# Mutations in a minibinder against an archaeal ArsR family regulator

The target was an ArsR family transcriptional regulator from Archaea.

Target sequence: MKVFKCLHQSNIMDMCSVEDTELEVADVEEFLKIFRLLSNPIRLKIALLIKNKERCVCELERALKIDQTLVSHHLRSFKEIDAVNERRAGKWRYYKLKDENLKKVLSII

Starting binder sequence: QKTEELLDKKLMKAALKERKEFYKAIPQIAKEVGMPEEEVRAIGKMFWKMFQAKVEAVKEKRQ

Predicted complex (target, then binder):
């Protein structure tokens, strides 16, 4: 019933994607974790560095001017909420944004 | 219904706390990232808009 009302309203685009009408409280709680993730300057900078380009840990280390252990620590926070894809090629580990809500938030920049 | 209302209240309280902390930290975040404060604020505004839309969608489903 509510799904049909969403489809008829003029502001449906803000509220009524099919996915949005099937949302549960847990999904909203998961979205809030993204906000917590980005409230740290190091993690926000990581997200910005990989929003449009896959990057290895060494590139992040150089850009952030922190060691690999600390970079990996922050990347673990991304992995815990499934926000990134990790790809291994030889000794290199590459990271790319995965979470669509995270990509959408950052698309305004 | 009362349980659902309490859960929504707890979720909104947590979200408002995260928003407050983010906005409080905007000057420091902007400085450390190397971007204008207005761009950091825009990230916060976009996140809040999306959060509110998701909350409203859940509330509509429950009615």
């Amino acid at each position: 019933m509510k799904v049909f009302k969403c489809l008829h309203q003029s502001n449906i685009m803000d509220m009524c994607s099919v996915e949005d009408t099937e949302l549960e409280v847990a999904d909203v709680e998961e979205f809030l974790k993204i906000f917590r993730l980005l409230s740290n300057p190091i993690r926000l900078k990581i997200a910005l560095l990989i929003k449009n380009k896959e990057r290895c840990v060494c590139e992040l280390e150089r850009a952030l001017k922190i060691d690999q252990t600390l970079v990996s620590h922050h990347l673990r926070s991304f992995k815990e909420i499934d926000a990134v894809n990790e790809r291994r090629a030889g000794k290199w580990r590459y990271y790319k944004l995965k979470d669509e809500n995270l990509k959408k938030v950052l698309s305004i920049i | 219904q009362k349980t659902e209302e309490l859960l929504d209240k707890k979720l909104m309280k947590a979200a408002l706390k995260e928003r407050k902390e983010f906005y409080k930290a905007i000057p420091q975040i902007a400085k450390e990232v190397g971007m204008p404060e207005e761009e950091v604020r825009a990230i916060g505004k976009m996140f809040w808009k999306m959060f509110q839309a998701k909350v409203e969608a859940v509330k509509e489903k429950r009615q």

All structures and changes in binding described here were predicted by computation, and none was measured.

## The binder helices along target F31 and F35

The first step, F47M+K54L+A57L, scored far below the starting design. Binder F47 had lain among target F31, L32, I34, F35 and V105, while K54 rested on target F31 and hydrogen-bonded to N101. The variant could not be placed reliably on the target, leaving the cause open, and the start remained the working design.

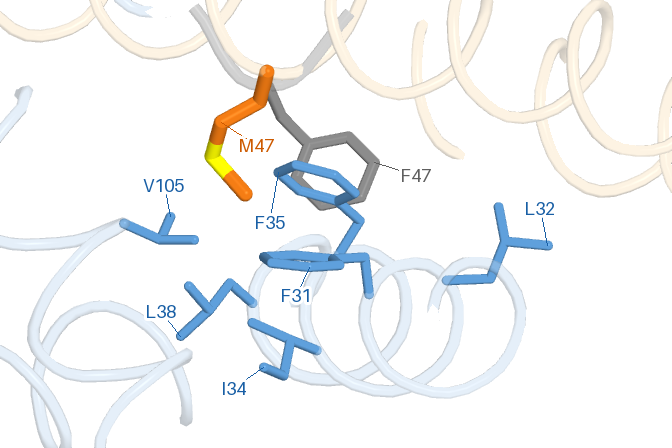
F47M near target F31, I34, F35 and V105, with the old side chain in gray, the new one in orange and target residues in blue. These views use one predicted model apiece and draw its polar contacts as dashes; the description keeps to bonds found in a majority of the models.

A15L+K54P was also computed to be highly unfavorable. Again no dependable complex emerged. Proline lacks the backbone hydrogen needed within a helix and may have distorted the binder's second helix, while leucine may have been too large where A15 met target L32.

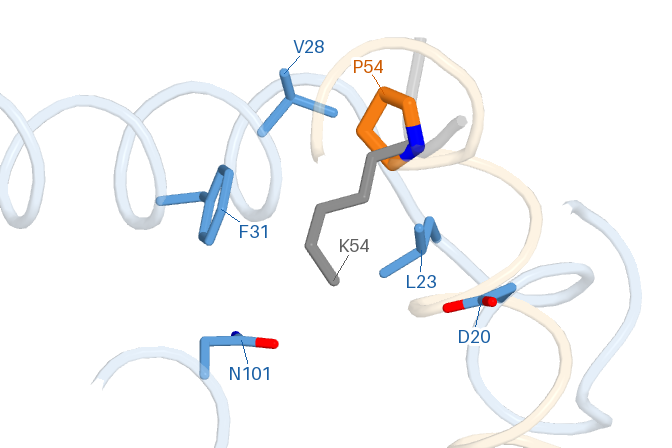
K54P laid onto the earlier pose, near target L23, V28, F31 and N101.

E18G+E39D scored below the working design. Binder E18 had lain against target L32, F35 and R36, forming a salt bridge with the arginine, whereas glycine only grazed F35. That loss probably outweighed the closer contact of binder D39 with target I109.

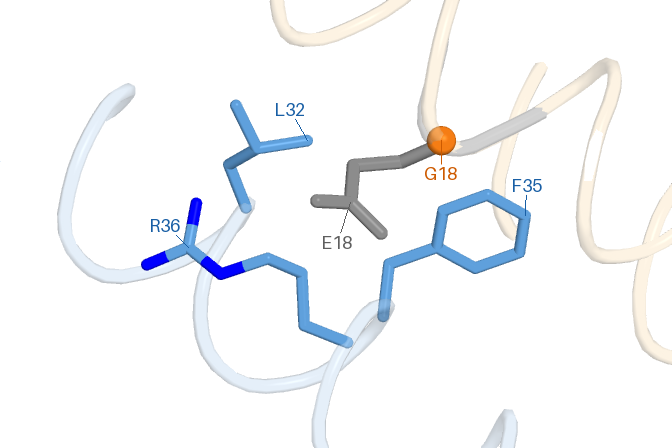
E18G beside target L32, F35 and R36.

R19N+M50E+A57D was predicted to bind much worse. Binder N19 still met target F35, but E50 gave up methionine's contacts with target N101 and V105, and D57 sat near the like-charged target E24. Although E50 paired with target K104, a carboxylate beside the ring of F31 was probably costly.

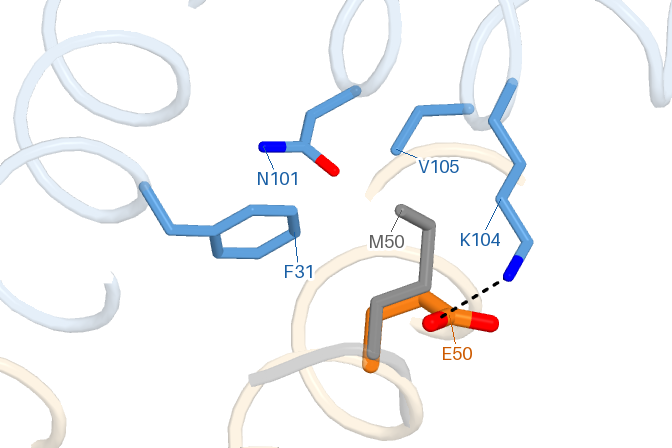
M50E among target F31, N101, K104 and V105.

E18G+V58I+R62K+Q63S came out below the working design. The salt bridge to target R36 disappeared again, making E18G the common suspect. Binder I58 shifted from target L23 toward V25, and binder K54 exchanged its bond to target N101 for a salt bridge with D27. Neither K62 nor S63 of the binder held a lasting contact.

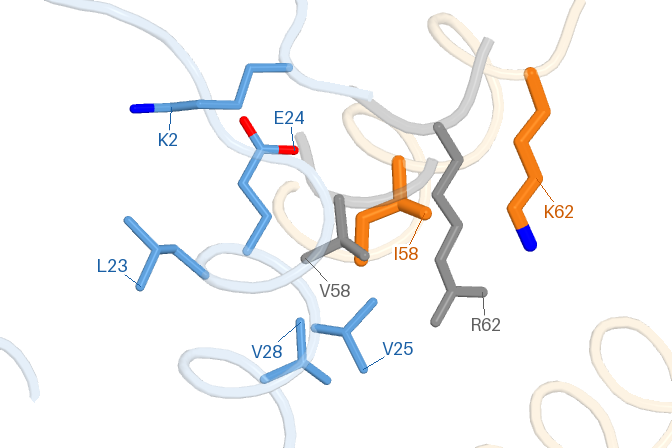
V58I and R62K near target L23, E24 and V25.

## The target's S39–P41 turn and the F31 surface

A14Q+A25R was computed to be favorable and became the working design. Binder A25 had made no stable contact, but the longer arginine reached the backbone of target S39 and formed a hydrogen bond. Because binder Q14 only brushed target R36, this bond seemed the likelier source of the gain. Binder W48 also came against target F35.

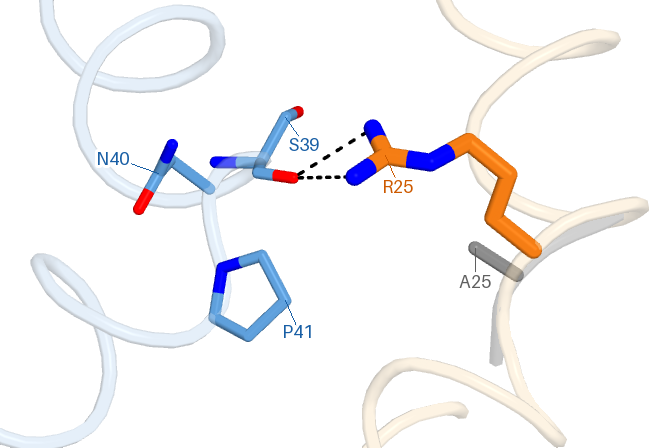
A25R beside target S39, N40 and P41.

A15G+F47M+K54M scored higher still, and all three mutations were carried forward. Binder M54 gave up lysine's bond to target N101 but spread across F4, L23, D27, V28 and F31, a mostly nonpolar surface plausibly suited to a flexible, uncharged chain. Binder M47 lay against target I34, F35, L38 and V105, while G15 nearly lost touch with target L32. Since F47M had also been part of the first step, its effect was either outweighed there or dependent on the accompanying mutations.

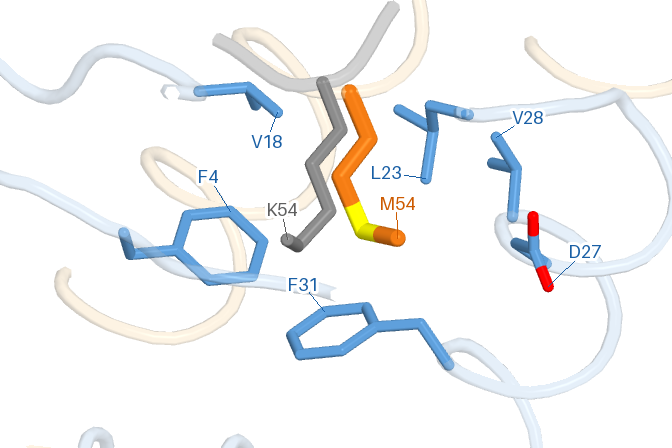
K54M against target F4, L23, D27, V28 and F31, with the old binder laid onto the new pose.

Q14Y+F51H+A53L fell far below the new working design. No reliable pose was found, so any explanation was tentative. Histidine put a polar ring where binder F51 had covered target V28, F31 and L32, and leucine added bulk where binder A53 already met target C16 and S17.

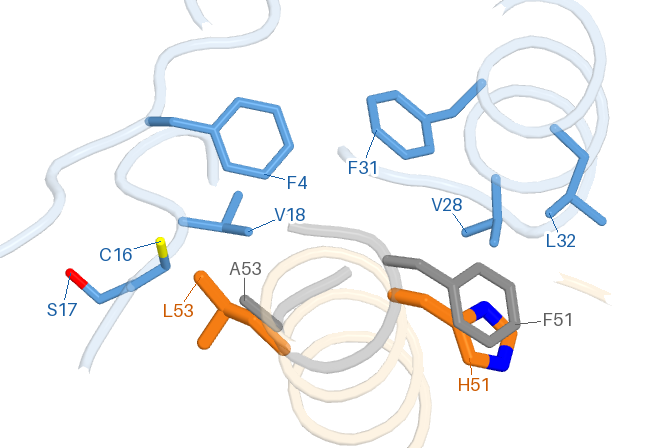
A53L and F51H laid onto the earlier pose, near target C16, S17, V28, F31 and L32.

R19N+Q28R left predicted binding essentially unchanged and was not adopted. Binder N19 sat more closely on target F35 than arginine had, and position 28 only skimmed target P41 before and after. The tolerance of R19N here suggested that M50E or A57D had caused the large drop in the fourth step.

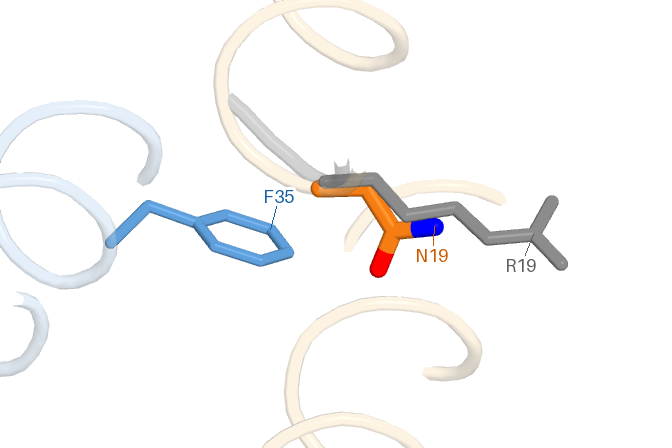
R19N next to target F35.

E18R+E32M+M46I+A53R scored about level with the working design, which was retained. Binder R18 replaced the salt bridge to target R36 with a like-charge encounter, and I46 kept only I108 from methionine's patch of target C6, C16, K104, V105 and I108. Binder R53 made only glancing contacts. Binder M32, however, extended from target P41 to I42 and K45, with a backbone hydrogen bond to the latter, so gains may have offset losses.

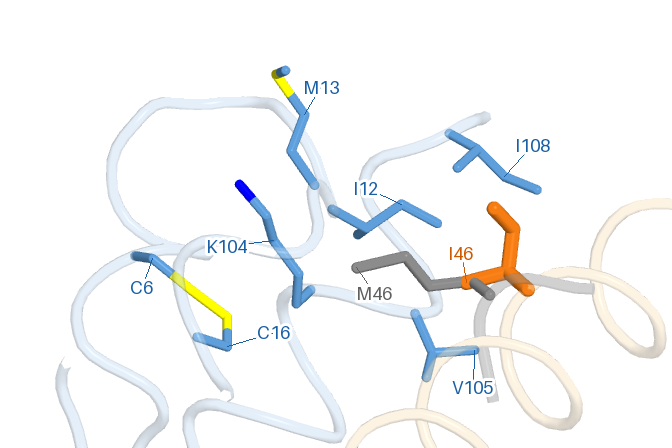
M46I near target C6, C16, K104, V105 and I108.

## The two ends of the interface, at target P41 and L23

T3K+I29L+K49E+V58R was predicted to bind better and became the working design. Binder L29 added target N40 and L44 to isoleucine's contacts with S39 and P41, perhaps because its branch lies farther from the backbone. At the opposite end, binder R58 kept valine's contact with target L23 and added a hydrogen bond to its backbone. Binder E49 lay on target I12, where lysine had met D14 and C16, and K3 stayed clear of the target. No single mutation could be credited.

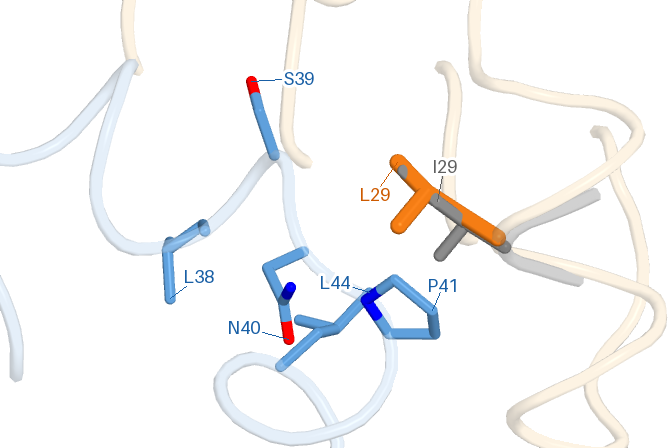
I29L beside target S39, N40, P41 and L44.

V33P+R58N was computed to be strongly unfavorable. Binder V33 had nestled against target P41, L44 and K45, but proline retained only K45 and may have disturbed the end of the first helix. Binder N58, apparently too short, lost both the packing and the hydrogen bond to target L23.

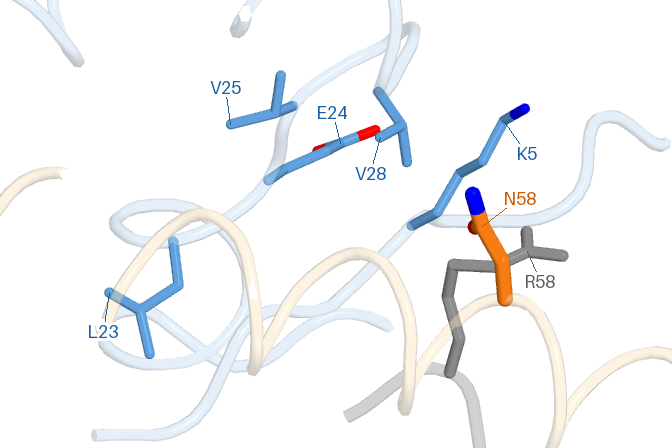
R58N near target L23, E24, V25 and V28.

V33A+E49S likewise scored far below the working design. Both smaller side chains lost their hold, A33 on the target's P41 patch and S49 on target I12. The binder shifted, and its first helix lost contacts with target V25 and F35. Together with the previous step, this suggested that valine at 33 helped to seat the whole helix.

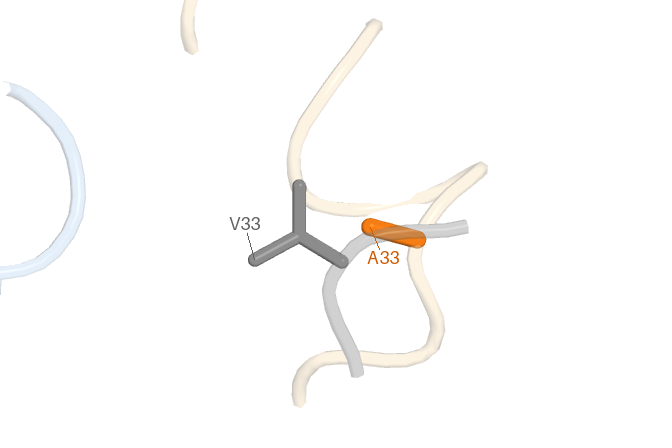
V33A with the old binder laid onto the new pose, and no target residue close enough to be drawn.

I43V+A53E+R58L+K61D was predicted to bind worse. Binder V43 still met target I109, E53 had no persistent partner, and D61 only lightly touched the target around E22. Binder L58 packed more widely, over target L23, E24, V25 and V28, but could not donate arginine's hydrogen bond. The mutations also made the binder more negative near an acidic stretch of the target, which may have added to the cost.

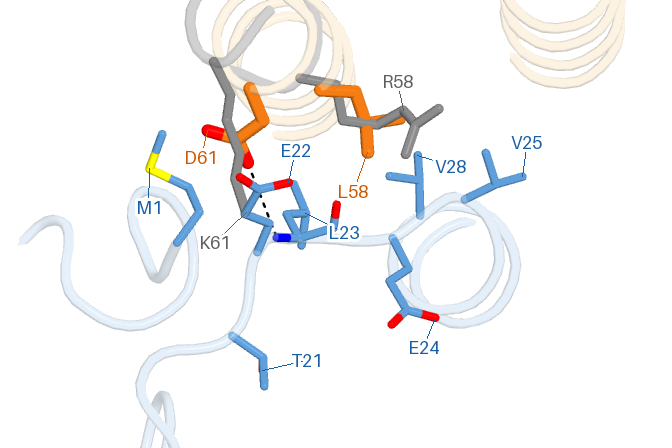
R58L and K61D near target E22, L23, E24, V25 and V28.

## The second helix between target F31 and I108

Q14Y+M47V+E49Y scored far lower than the working design. Each new side chain found partners: Y14 on target L32, V47 on target F31, I34, F35 and V105, and Y49 on target L7 and I12. Yet the binder moved, separating its V33, M46 and M54 from target P41, K104 and V28, respectively. The local gains may have come at the expense of the overall fit.

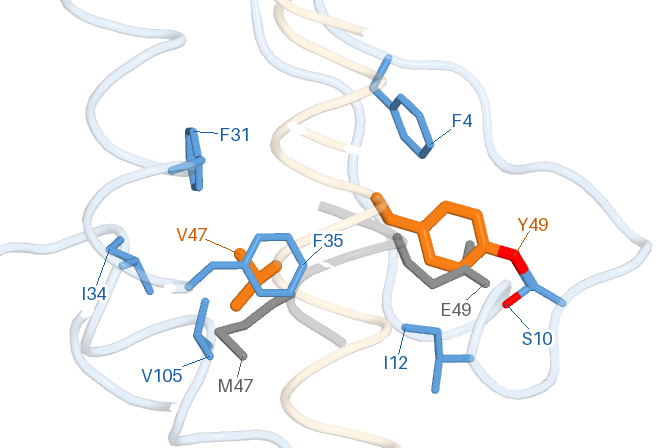
M47V and E49Y near target I12, F31, I34, F35 and V105.

F22L+E32D+M50Q was computed to be unfavorable. Binder Q50 hydrogen-bonded to target N101 and stayed on F31, but lost methionine's contacts with F4, K104 and V105. As with M50E, a polar bond seemed a poor exchange for nonpolar packing. Binder L22 also fell short of target L38, which phenylalanine had reached, while D32 remained on target P41.

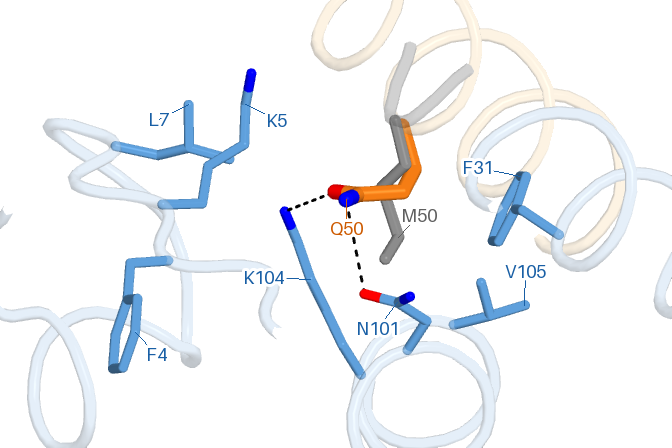
M50Q among target F4, F31, N101, K104 and V105.

L29D+M46F+A53S+K61F was predicted to bind much worse. Binder D29 kept only target P41, withdrawing from S39, N40 and L44 and placing a charge where leucine had fitted. Binder F46 lost target I12, and nearby M50 left target K104 and V105, possibly displaced by the rigid ring. Binder F61 gained contact with target E22, whereas S53 had no steady partner.

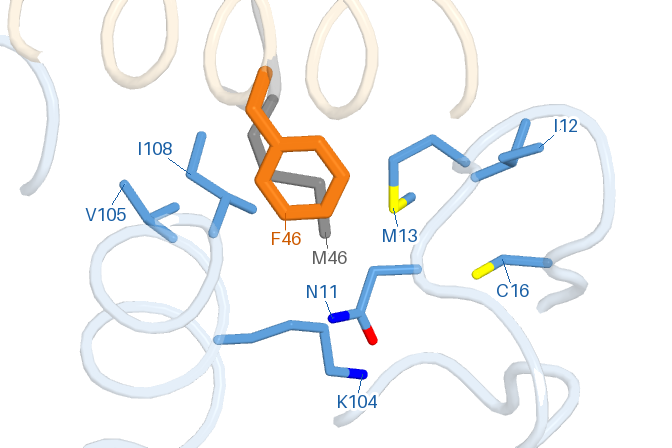
M46F near target I12, K104, V105 and I108.

M50E+F51W+K61R also came out far below the working design. Binder E50 again formed a salt bridge with target K104 while losing F4, N101 and V105. Binder W51 kept phenylalanine's partners, though its bulk may have strained the fit, and R61 held no target contact. Every polar replacement of M50 had thus accompanied a lower score, although none was tested alone.

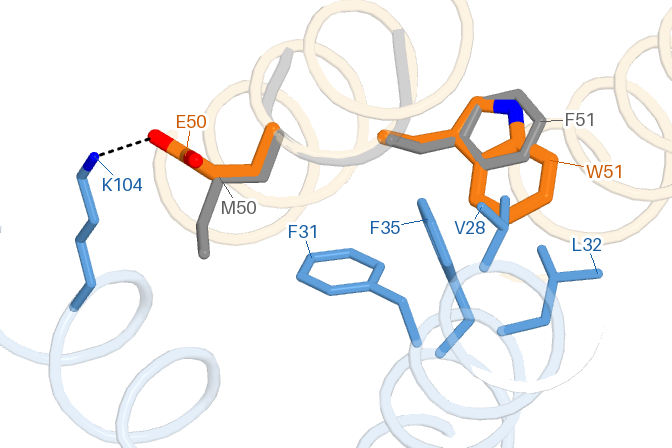
M50E and F51W near target V28, F31, L32 and K104, with the old binder laid onto the new pose.

G15T+A42I+M46N+M54V was computed to be highly unfavorable. Without a credible pose, the new contacts could not be assessed. Both methionines had been shortened, M46 from the patch around target V105 and I108, and M54 from that around F4, L23 and F31. Threonine, isoleucine and valine also branch close to the backbone, which tends to suit helices less well.

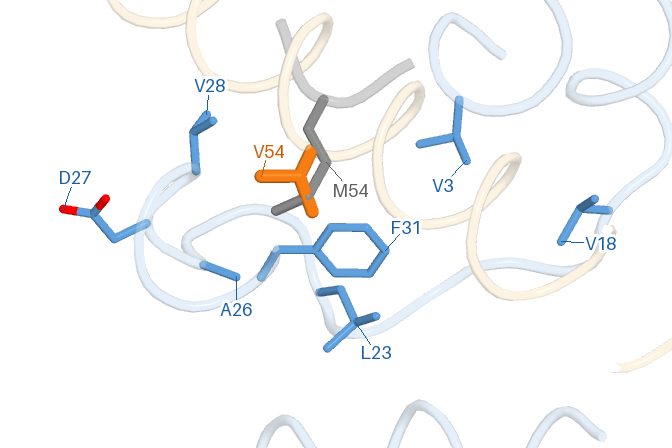
M54V near target L23, D27, V28 and F31.

## The interface as a whole

The best design came from the eleventh step and carried T3K+A14Q+A15G+A25R+I29L+F47M+K49E+K54M+V58R. It scored far above the start, with a confidently predicted interface.

Final binder sequence: QKKEELLDKKLMKQGLKERKEFYKRIPQLAKEVGMPEEEVRAIGKMMWEMFQAMVEARKEKRQ

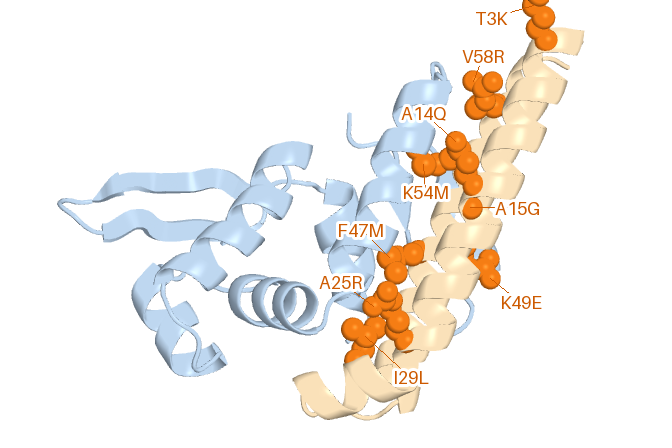
The final complex, with the target in pale blue, the binder in pale orange and side chains that differ from the start as orange spheres.

Because mutations were always made in groups, the preferences of individual positions remained inferences. The predictions favored a continuous nonpolar face on the binder's second helix, with flexible methionines at 46, 47, 50 and 54 and phenylalanine at 51. These covered target F4, L23, V28, F31, F35, V105 and I108. On the first helix, they favored phenylalanine at 22 against target F35 and L38, and leucine at 29 and valine at 33 around target P41 and L44.

Polar contacts were favored at the margins, where binder R25 lay by target S39, R58 bonded to the backbone of target L23, and E18 paired with target R36, although one variant lost that pair without a net cost. The predictions argued against polar or charged residues at binder positions 29, 50 and 51, glycine at 18, shortened side chains at 33 and 54, and proline within the helices. Extra contacts from larger side chains brought no predicted benefit when the rest of the binder slipped out of place.